Reading a minibinder's interface with an Rrf2 family regulator

The binder covers a patch of helix, strand and loop on an Rrf2 family transcriptional regulator from Gemmataceae. Exposed nonpolar side chains lie among charged ones here, beside a glycine-rich loop. All structures and binding effects described below are computed, and none has been measured.

Target sequence: MLFSKKAEYACVAMLDLAVRHQSPQPVRLKAIADANEIPDRFLVQIMLQLKGAGLVLSTRGASGGYLLATPPDKISLASIIDVIDRTDPPPPETVSPTASILVRTIREAWGDILQAQRRILETTTLADLVRRSETVNDFAYQI

Starting binder sequence: SRALRRAAARVRRLRPDVPDAYVDEAFDEVEYNFMDDDDGPEAEQLYYDLLLVYVNYLREQNA

This is the structural model for those sequences.
């Protein structure tokens, strides 16, 4: 709801790579797609965008595939979503001196909500999410 | 695989607007990430679709 289906798939794909990061071997996109029911075409588009942004690396050859370019504790949900959902910056929301006090009050409340949302996205890392996933399910059954 | 080669030939035939170098690069990406021993028509169709995604991306980056 806050972000596209494509951004959701991207977060899942990045989390899959993060779960594997301790054994840092390249992962074929087919493996990620099959394990997480991500359409192959979406995953290719996602990974190309993430590669262009420097969040993943690809390698060639029989042992080729994708790896995180950055440790999971340095990758926030915000960084992934910003790459995939590439939105123009919203217009600066300023409190107009001529707007009614009630209008300014509501706009300030909306600003606070957006700010809280942003803070959560910026402070939630893939390492945090790996930890949460381990309390729910064993990695051995996710492939 | 023969399915991937057939898919690439199909891309070259149906997308003459795309330089061969883009198709070659797309071929490598699909080979490294998705190719297996399946040479059937379903594999060929998948590889064709994926090649188009890569080719369209490369064209947009260099347009």
């Amino acid at each position: 709801m806050l972000f596209s289906k494509k951004a959701e798939y991207a977060c899942v794909a990045m989390l899959d790579l993060a779960v594997r990061h301790q054994s840092p071997q390249p992962v074929r996109l087919k493996a990620i797609a099959d394990a997480n029911e991500i359409p192959d075409r979406f995953l290719v588009q996602i990974m190309l965008q993430l590669k262009g942004a420097g969040l993943v690396l690809s390698t060639r050859g029989a042992s080729g595939g994708y790896l995180l370019a950055t440790p999971p504790d340095k990758i926030s949900l915000a960084s992934i979503i910003d790459v995939i959902d590439r939105t123009d910056p919203p217009p600066p929301e300023t409190v107009s001196p001529t707007a009614s006090i009630l209008v300014r009050t509501i706009r300030e409340a909306w600003g606070d909500i957006l700010q809280a949302q942003r803070r959560i996205l910026e402070t939630t890392t893939l390492a945090d999410l790996v930890r949460r996933s381990e309390t729910v399910n064993d990695f051995a059954y996710q492939i | 695989s023969r399915a991937l080669r057939r898919a690439a030939a199909r891309v070259r035939r149906l997308r003459p607007d795309v330089p061969d170098a883009y198709v070659d690069e797309a071929f490598d990406e699909v080979e490294y990430n998705f190719m297996d021993d399946d040479d059937g028509p379903e594999a060929e169709q998948l590889y064709y679709d994926l090649l188009l995604v890569y080719v369209n991306y490369l064209r947009e980056q260099n347009a």

The binder has 63 residues. Its helix 2 and the following loop lie against target R28, L29, K30 and R60, while its helix 3 follows the target helix carrying D40, R41, V44 and L48. Each mutant is made from the best design so far and compared with it, and changes carry forward only where stated.

Q: Binder L50, in helix 3, rests against target D40 and R41. What does L50F do?

A: It is predicted to bind far worse, and no reliable bound arrangement emerges. A rigid aromatic ring may be too bulky for the space that leucine fills between the helices.

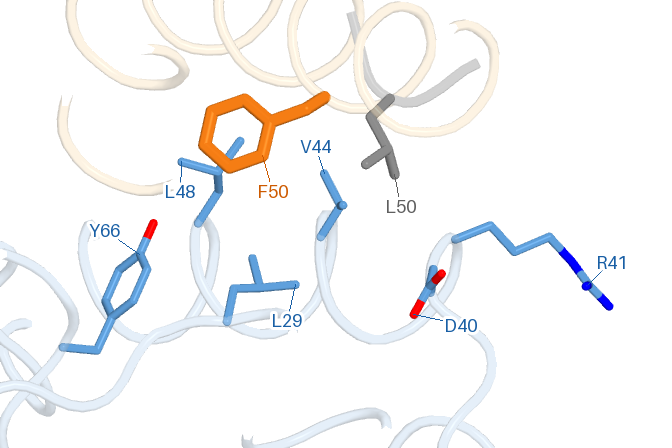
L50F, with the old side chain in gray, the new one in orange, and target residues including D40, R41 and V44 in blue. Each close-up shows one of several predicted models, with close polar atoms joined by dashes; some don't hold up in repeat predictions, and the text doesn't count them.

Q: Binder N33, in helix 2, touches target L29, hydrogen bonds to its backbone, and pairs backbone to backbone with target K30. How does N33Y fare?

A: It comes out far behind in the prediction, with its placement uncertain. Tyrosine probably cannot fit as closely against the target backbone as asparagine's short amide.

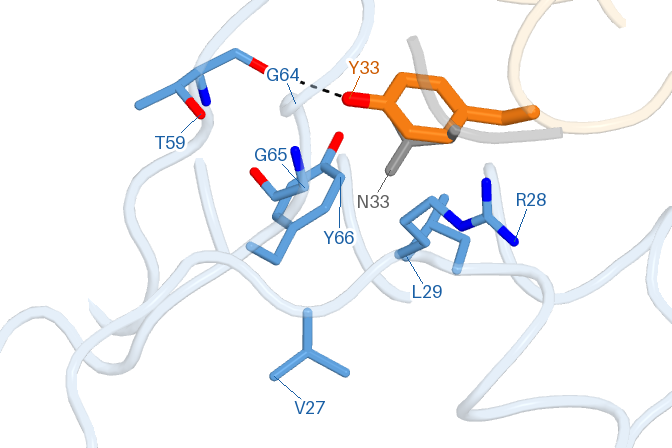
N33Y near target R28, L29, G65 and Y66.

Q: Binder F34 ends helix 2, nestled among target L29, K30, D40 and V44. What happens with F34H?

A: The change is expected to reduce affinity sharply, and the modelled complex is too uncertain to read. Histidine keeps a ring but is smaller and more polar, likely a poor match for the target's leucine and valine.

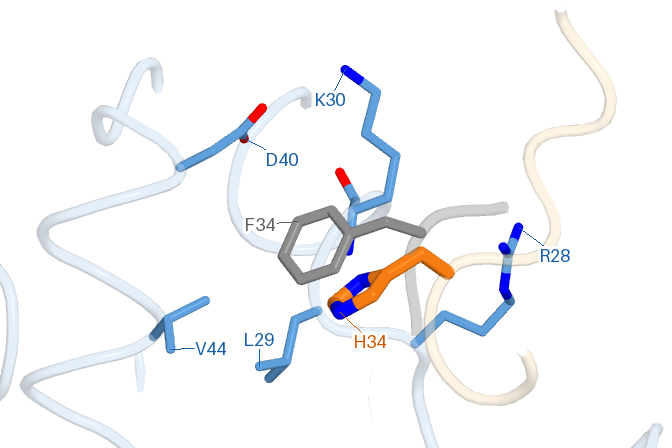
F34H, overlaid on the earlier design's pose, with target L29, K30, D40 and V44.

Q: Binder F34 sits by target L29 and V44, binder V53 meets target R41, V44 and Q45, and binder Y57 covers target L48. What about F34M, V53Q and Y57W together?

A: They are expected to hurt greatly, leaving no dependable pose. Nonpolar packing may be disturbed in several places, but no single change can be blamed.

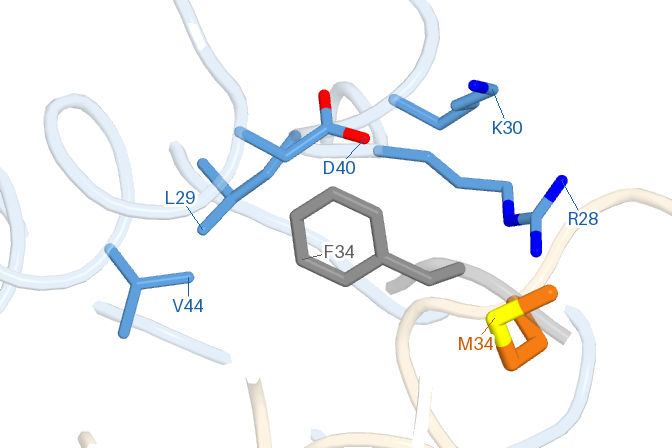
F34M, superimposed on the earlier design's pose, with target L29, D40 and V44.

Q: Binder E29 grazes target Y66, while binder F34 lies against target L29 and V44 and binder Y57 against target L48. What follows from E29V, F34H and Y57F?

A: This mutant is predicted to bind much worse and cannot be placed reliably. F34H, already costly alone, could account for that, so the other changes remain unjudged.

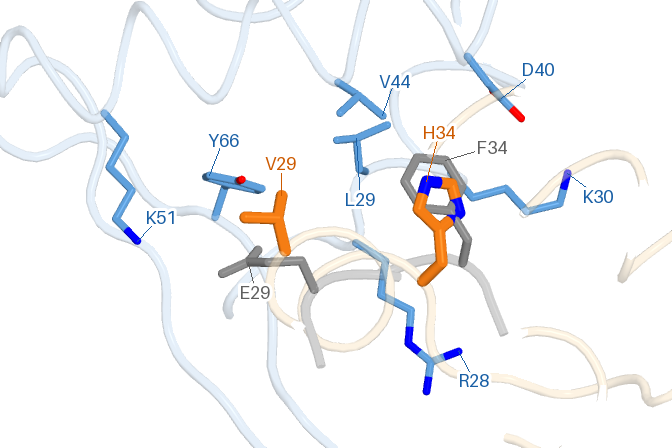
F34H and E29V with target L29, K30, V44 and Y66.

Q: Binder M35, in the loop after helix 2, hydrogen bonds to target R28 through its own backbone. What does M35A do?

A: It is expected to enhance affinity, and this mutant becomes the best design so far. The backbone bond persists, so the contacts do not explain the gain. Perhaps the long, flexible methionine costs something to accommodate while adding little.

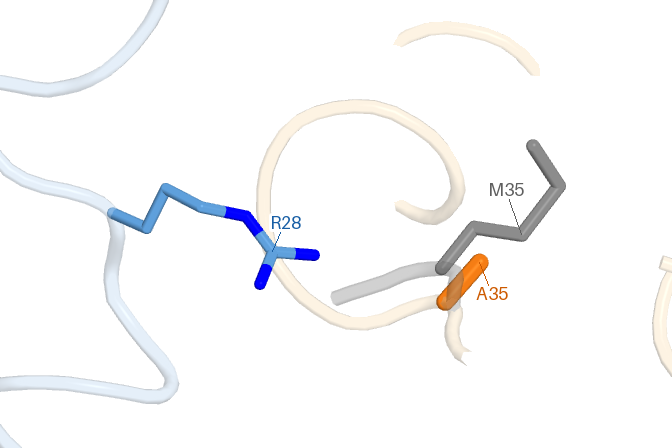
M35A beside target R28.

Q: Binder E31 brushes target R28, binder F34 contacts target L29, K30, D40 and V44, and binder L46 leans on target D40. How do E31L, F34I and L46S fare?

A: They come out far behind in the prediction, without a trustworthy complex. Loss of the phenylalanine ring is a plausible cause, though it is not isolated here.

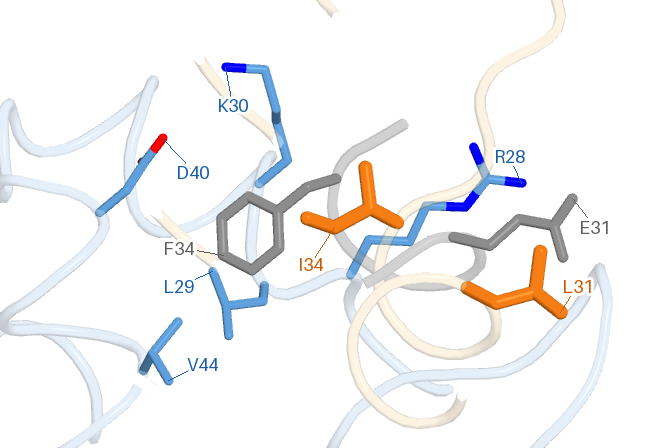
F34I and E31L with target R28, L29, D40 and V44.

Q: What happens when L46A alone shortens the binder leucine lying against target D40?

A: Predicted binding is about the same, and leucine stays. Alanine makes no lasting contact with the target, which suggests that this part of helix 3 contributes little.

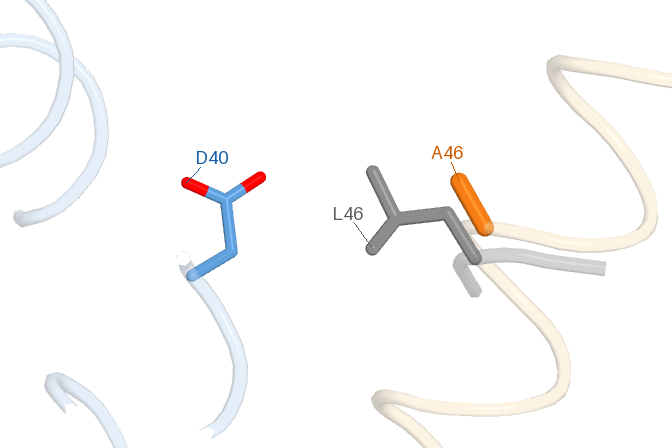
L46A beside target D40.

Q: Binder N33 bonds to the backbone of target L29 and K30 and now also touches target Y66. Binder F34 reaches target V44 among others, and binder A35 bonds to target R28. What do N33M, F34Y and A35Y do?

A: The set is expected to reduce affinity. Binder M33 pairs with the backbone of target L29 and spreads over target S58, T59, R60, G65 and Y66. Binder Y34 hydrogen bonds to target D40 but leaves V44, which binder L50 now touches, and binder Y35 only skims target R28. The new contacts apparently do not repay the lost ones.

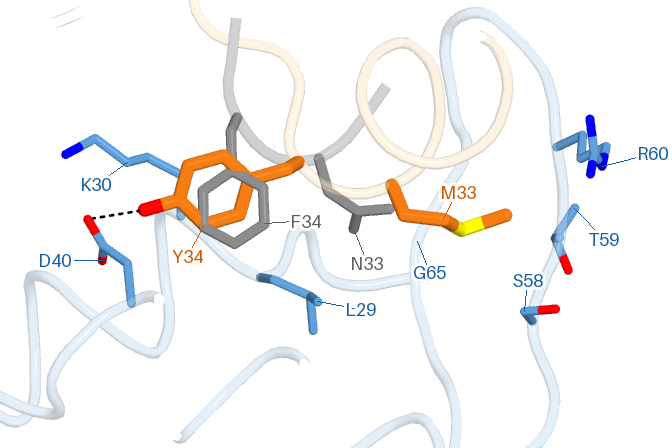
N33M and F34Y with target L29, D40, S58, T59 and R60.

Q: The backbone of binder A35 hydrogen bonds to target R28. What is the effect of A35D?

A: The mutant comes out roughly level in the prediction, so alanine remains. The bond survives, binder N33 adds a backbone bond to target R28, and binder D36 forms a salt bridge with that arginine and touches target K30. Such polar contacts may gain little because they replace interactions with water.

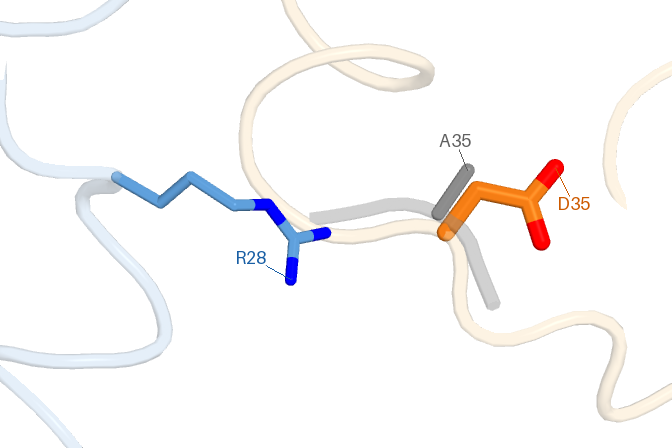
A35D next to target R28.

Q: Binder N33 lies against target L29 and Y66 and bonds to the backbone of L29 and K30. How does N33L compare?

A: It is predicted to bind far worse, with no settled position on the target. Leucine is close to asparagine in size but cannot hydrogen bond through its side chain, which points to the amide as the useful feature.

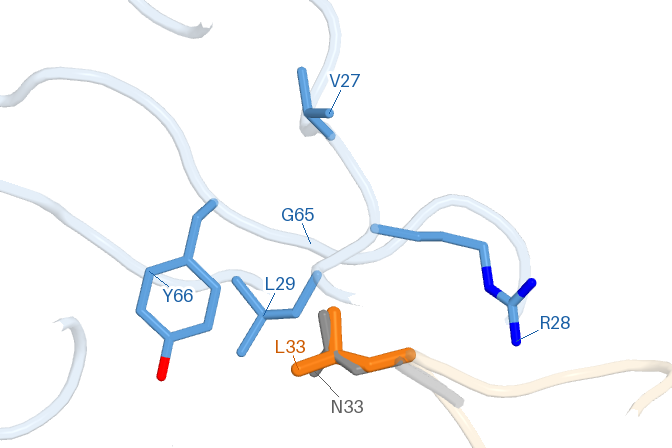
N33L, laid onto the earlier design's pose, with target R28, L29 and Y66.

Q: Binder N33 holds the target backbone at L29, binder D36 just reaches target K30, and binder Y57 rests on target L48. What comes of N33T, D36W and Y57E?

A: They are expected to hurt severely, and no contacts can be assigned with confidence. Losing the amide and putting a charge beside the target leucine could both contribute.

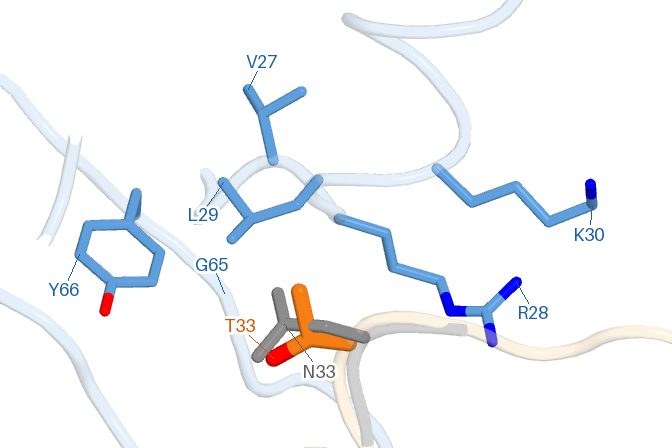
N33T, overlaid on the earlier design's pose, with target L29, K30 and Y66.

Q: Binder D28 forms a salt bridge with target R60, binder N33 bonds to target L29 and K30, and binder Y57 meets target L48. What about D28Q, N33W and Y57I?

A: The mutant falls far behind in the prediction and lacks a credible pose. Tryptophan in asparagine's place is one suspect, but its effect cannot be separated from the lost charge or the change in helix 3.

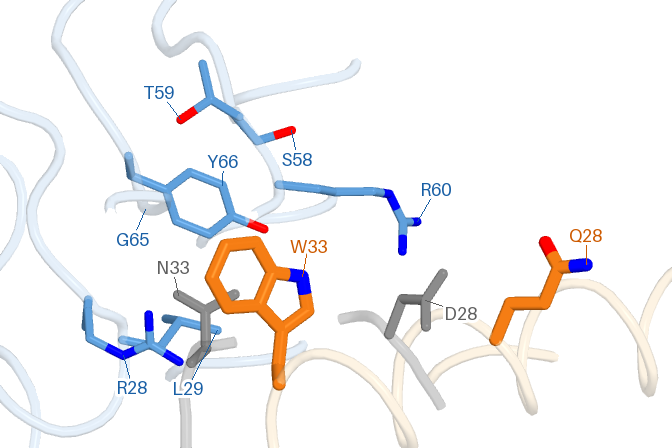
N33W and D28Q with target L29, R60 and Y66.

Q: Binder E31, in helix 2, makes only glancing contact with target R28. What does E31D do?

A: Affinity is expected to stay about the same, and the change is not kept. Aspartate retains both the charge and the marginal contact, so length probably matters little here.

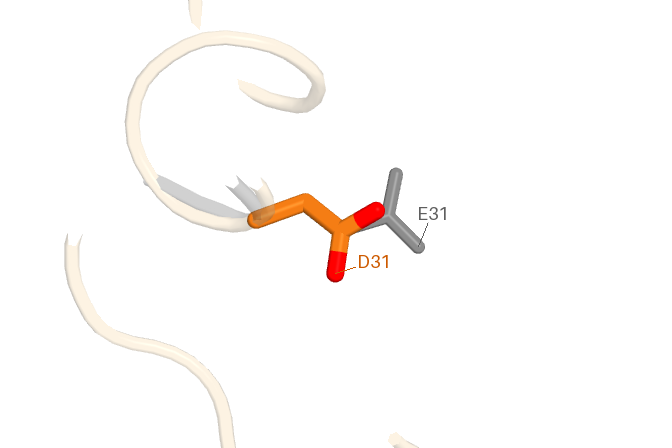
E31D, with no target residue near enough to be drawn.

Q: Binder L50 still sits against target D40 and R41. How does L50F fare with M35A in place?

A: It is again predicted to bind much worse, with no reliable placement. The same result in both backgrounds supports the idea that there is too little room for the ring.

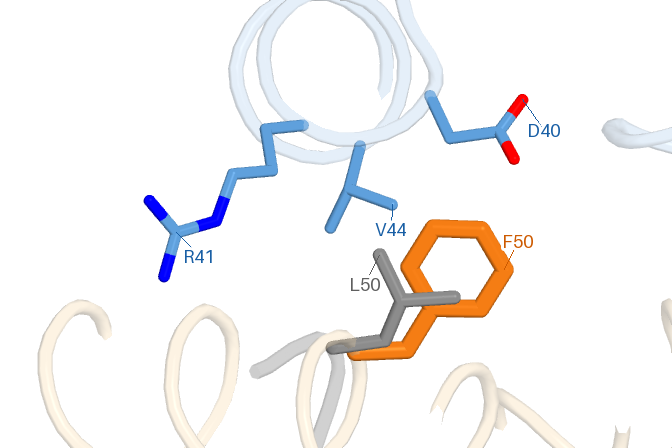
L50F with target D40, R41 and V44.

Q: Binder Y54, in helix 3, lies across target V44 and L48. What happens with Y54A?

A: It is expected to reduce affinity greatly, and the bound arrangement becomes uncertain. Alanine's methyl group is probably too small to cover this nonpolar patch.

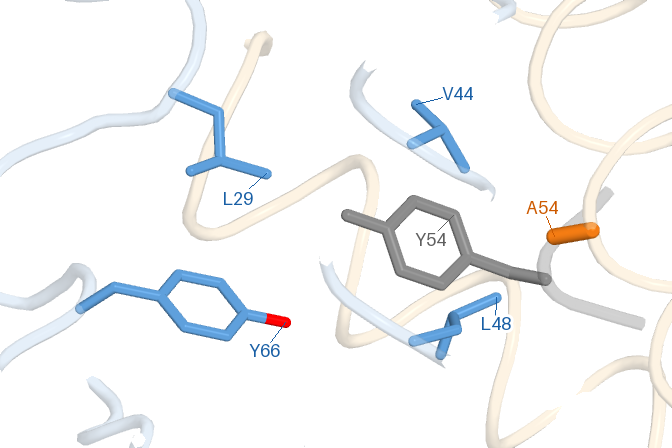
Y54A with target L29, V44, L48 and Y66.

Q: Binder Y32, in helix 2, rests on target R60 and G61 and bonds through its backbone to target R28. What does Y32T do?

A: It is predicted to bind better and joins M35A in the best design so far. Threonine keeps the contacts with target R28 and R60, touches target G64, and hydrogen bonds to the backbone of target G61. Binder E25 also gains a salt bridge with target R60. Glycines leave their backbone accessible, which likely suits a short side chain bearing a hydroxyl.

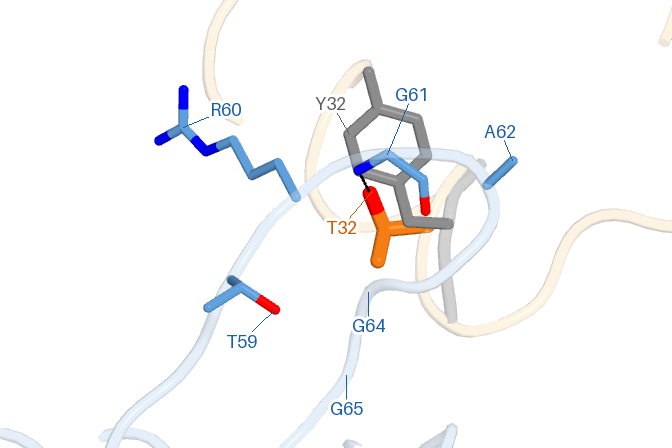
Y32T with target R60, G61, A62 and G64.

Q: Binder D28 pairs with target R60, binder N33 bonds to target L29 and K30, and binder L46 touches target D40. What follows from D28S, N33L and L46S?

A: The mutant comes out behind in the prediction. Both serines hardly reach their former partners. Binder L33 pairs backbone to backbone with target L29 and K30 and touches target L29, G65 and Y66, while binder T32 loses its packing on target R60 and its bond to G61. The missing salt bridge and amide may together loosen the hold on this loop.

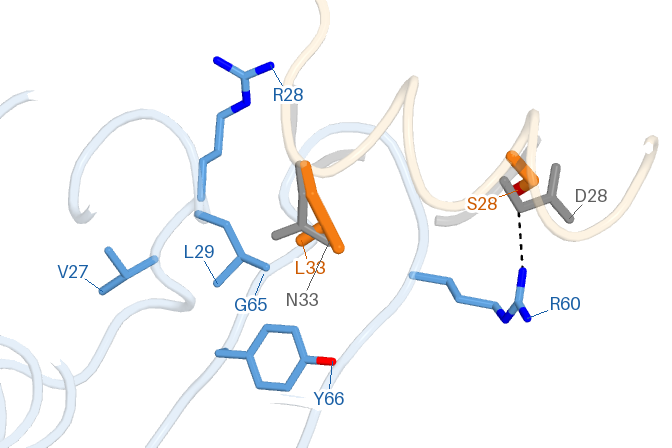
N33L and D28S with target L29, R60, G65 and Y66.

Q: Binder R5, in helix 1, and binder V18, in a loop, have no persistent target contact, while binder Y54 covers target V44 and L48. How do R5E, V18A and Y54V fare?

A: Together they are expected to help, and all are kept. Binder E5 and A18 still make no steady contact, and binder V54 touches target L48 but not V44. Binder E29 now lies against target Y66 and hydrogen bonds to it, and binder V53 regains target Q45, while binder E25 and E29 lose salt bridges with target R60. Valine may supply nonpolar bulk that alanine lacked, but the other changes could act through the binder's fold, so none earns the credit alone.

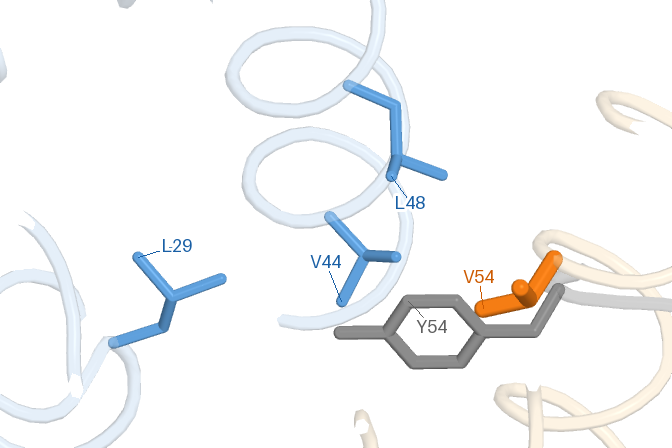
Y54V with target L29, V44 and L48.

The best design overall carries R5E, V18A, Y32T, M35A and Y54V. It is predicted to bind far better than the starting design, and its interface is modelled with confidence.

Final binder sequence: SRALERAAARVRRLRPDAPDAYVDEAFDEVETNFADDDDGPEAEQLYYDLLLVVVNYLREQNA

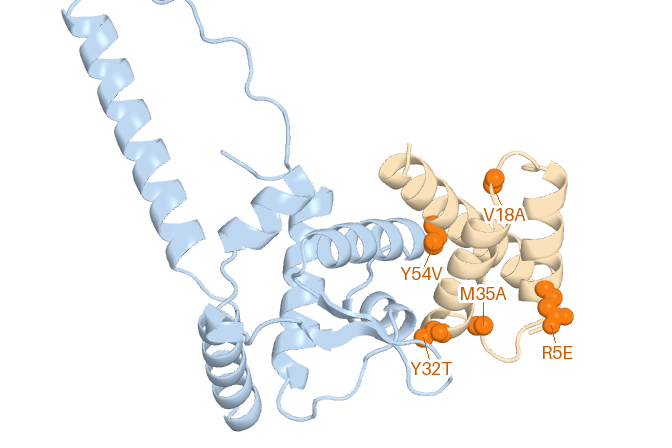
The whole final complex, with the target in pale blue, the binder in pale orange, and side chains that differ from the start as orange spheres.

The predictions favor a binder that meets this target's exposed backbone with short polar side chains: threonine at binder position 32 for target G61, and asparagine at 33 for target L29. Next to these they favor phenylalanine at 34, against target L29 and V44, and a short residue such as alanine or aspartate at 35, where the backbone makes the bond. Binder D28, E29 and D49 offer acidic partners to target R60, Y66 and R41, respectively, although none is tested alone.

Along binder helix 3, the favored design has leucine at 50, valine at 53 and 54, and tyrosine at 57, covering the target helix from D40 to Q49. Position 54 appears to need some nonpolar bulk for target L48, while 53 and 57 are varied only alongside other changes. Binder positions 31 and 46 tolerate shorter side chains. The predictions argue against bulky or nonpolar replacements at 33, histidine at 34, phenylalanine at 50 and alanine at 54.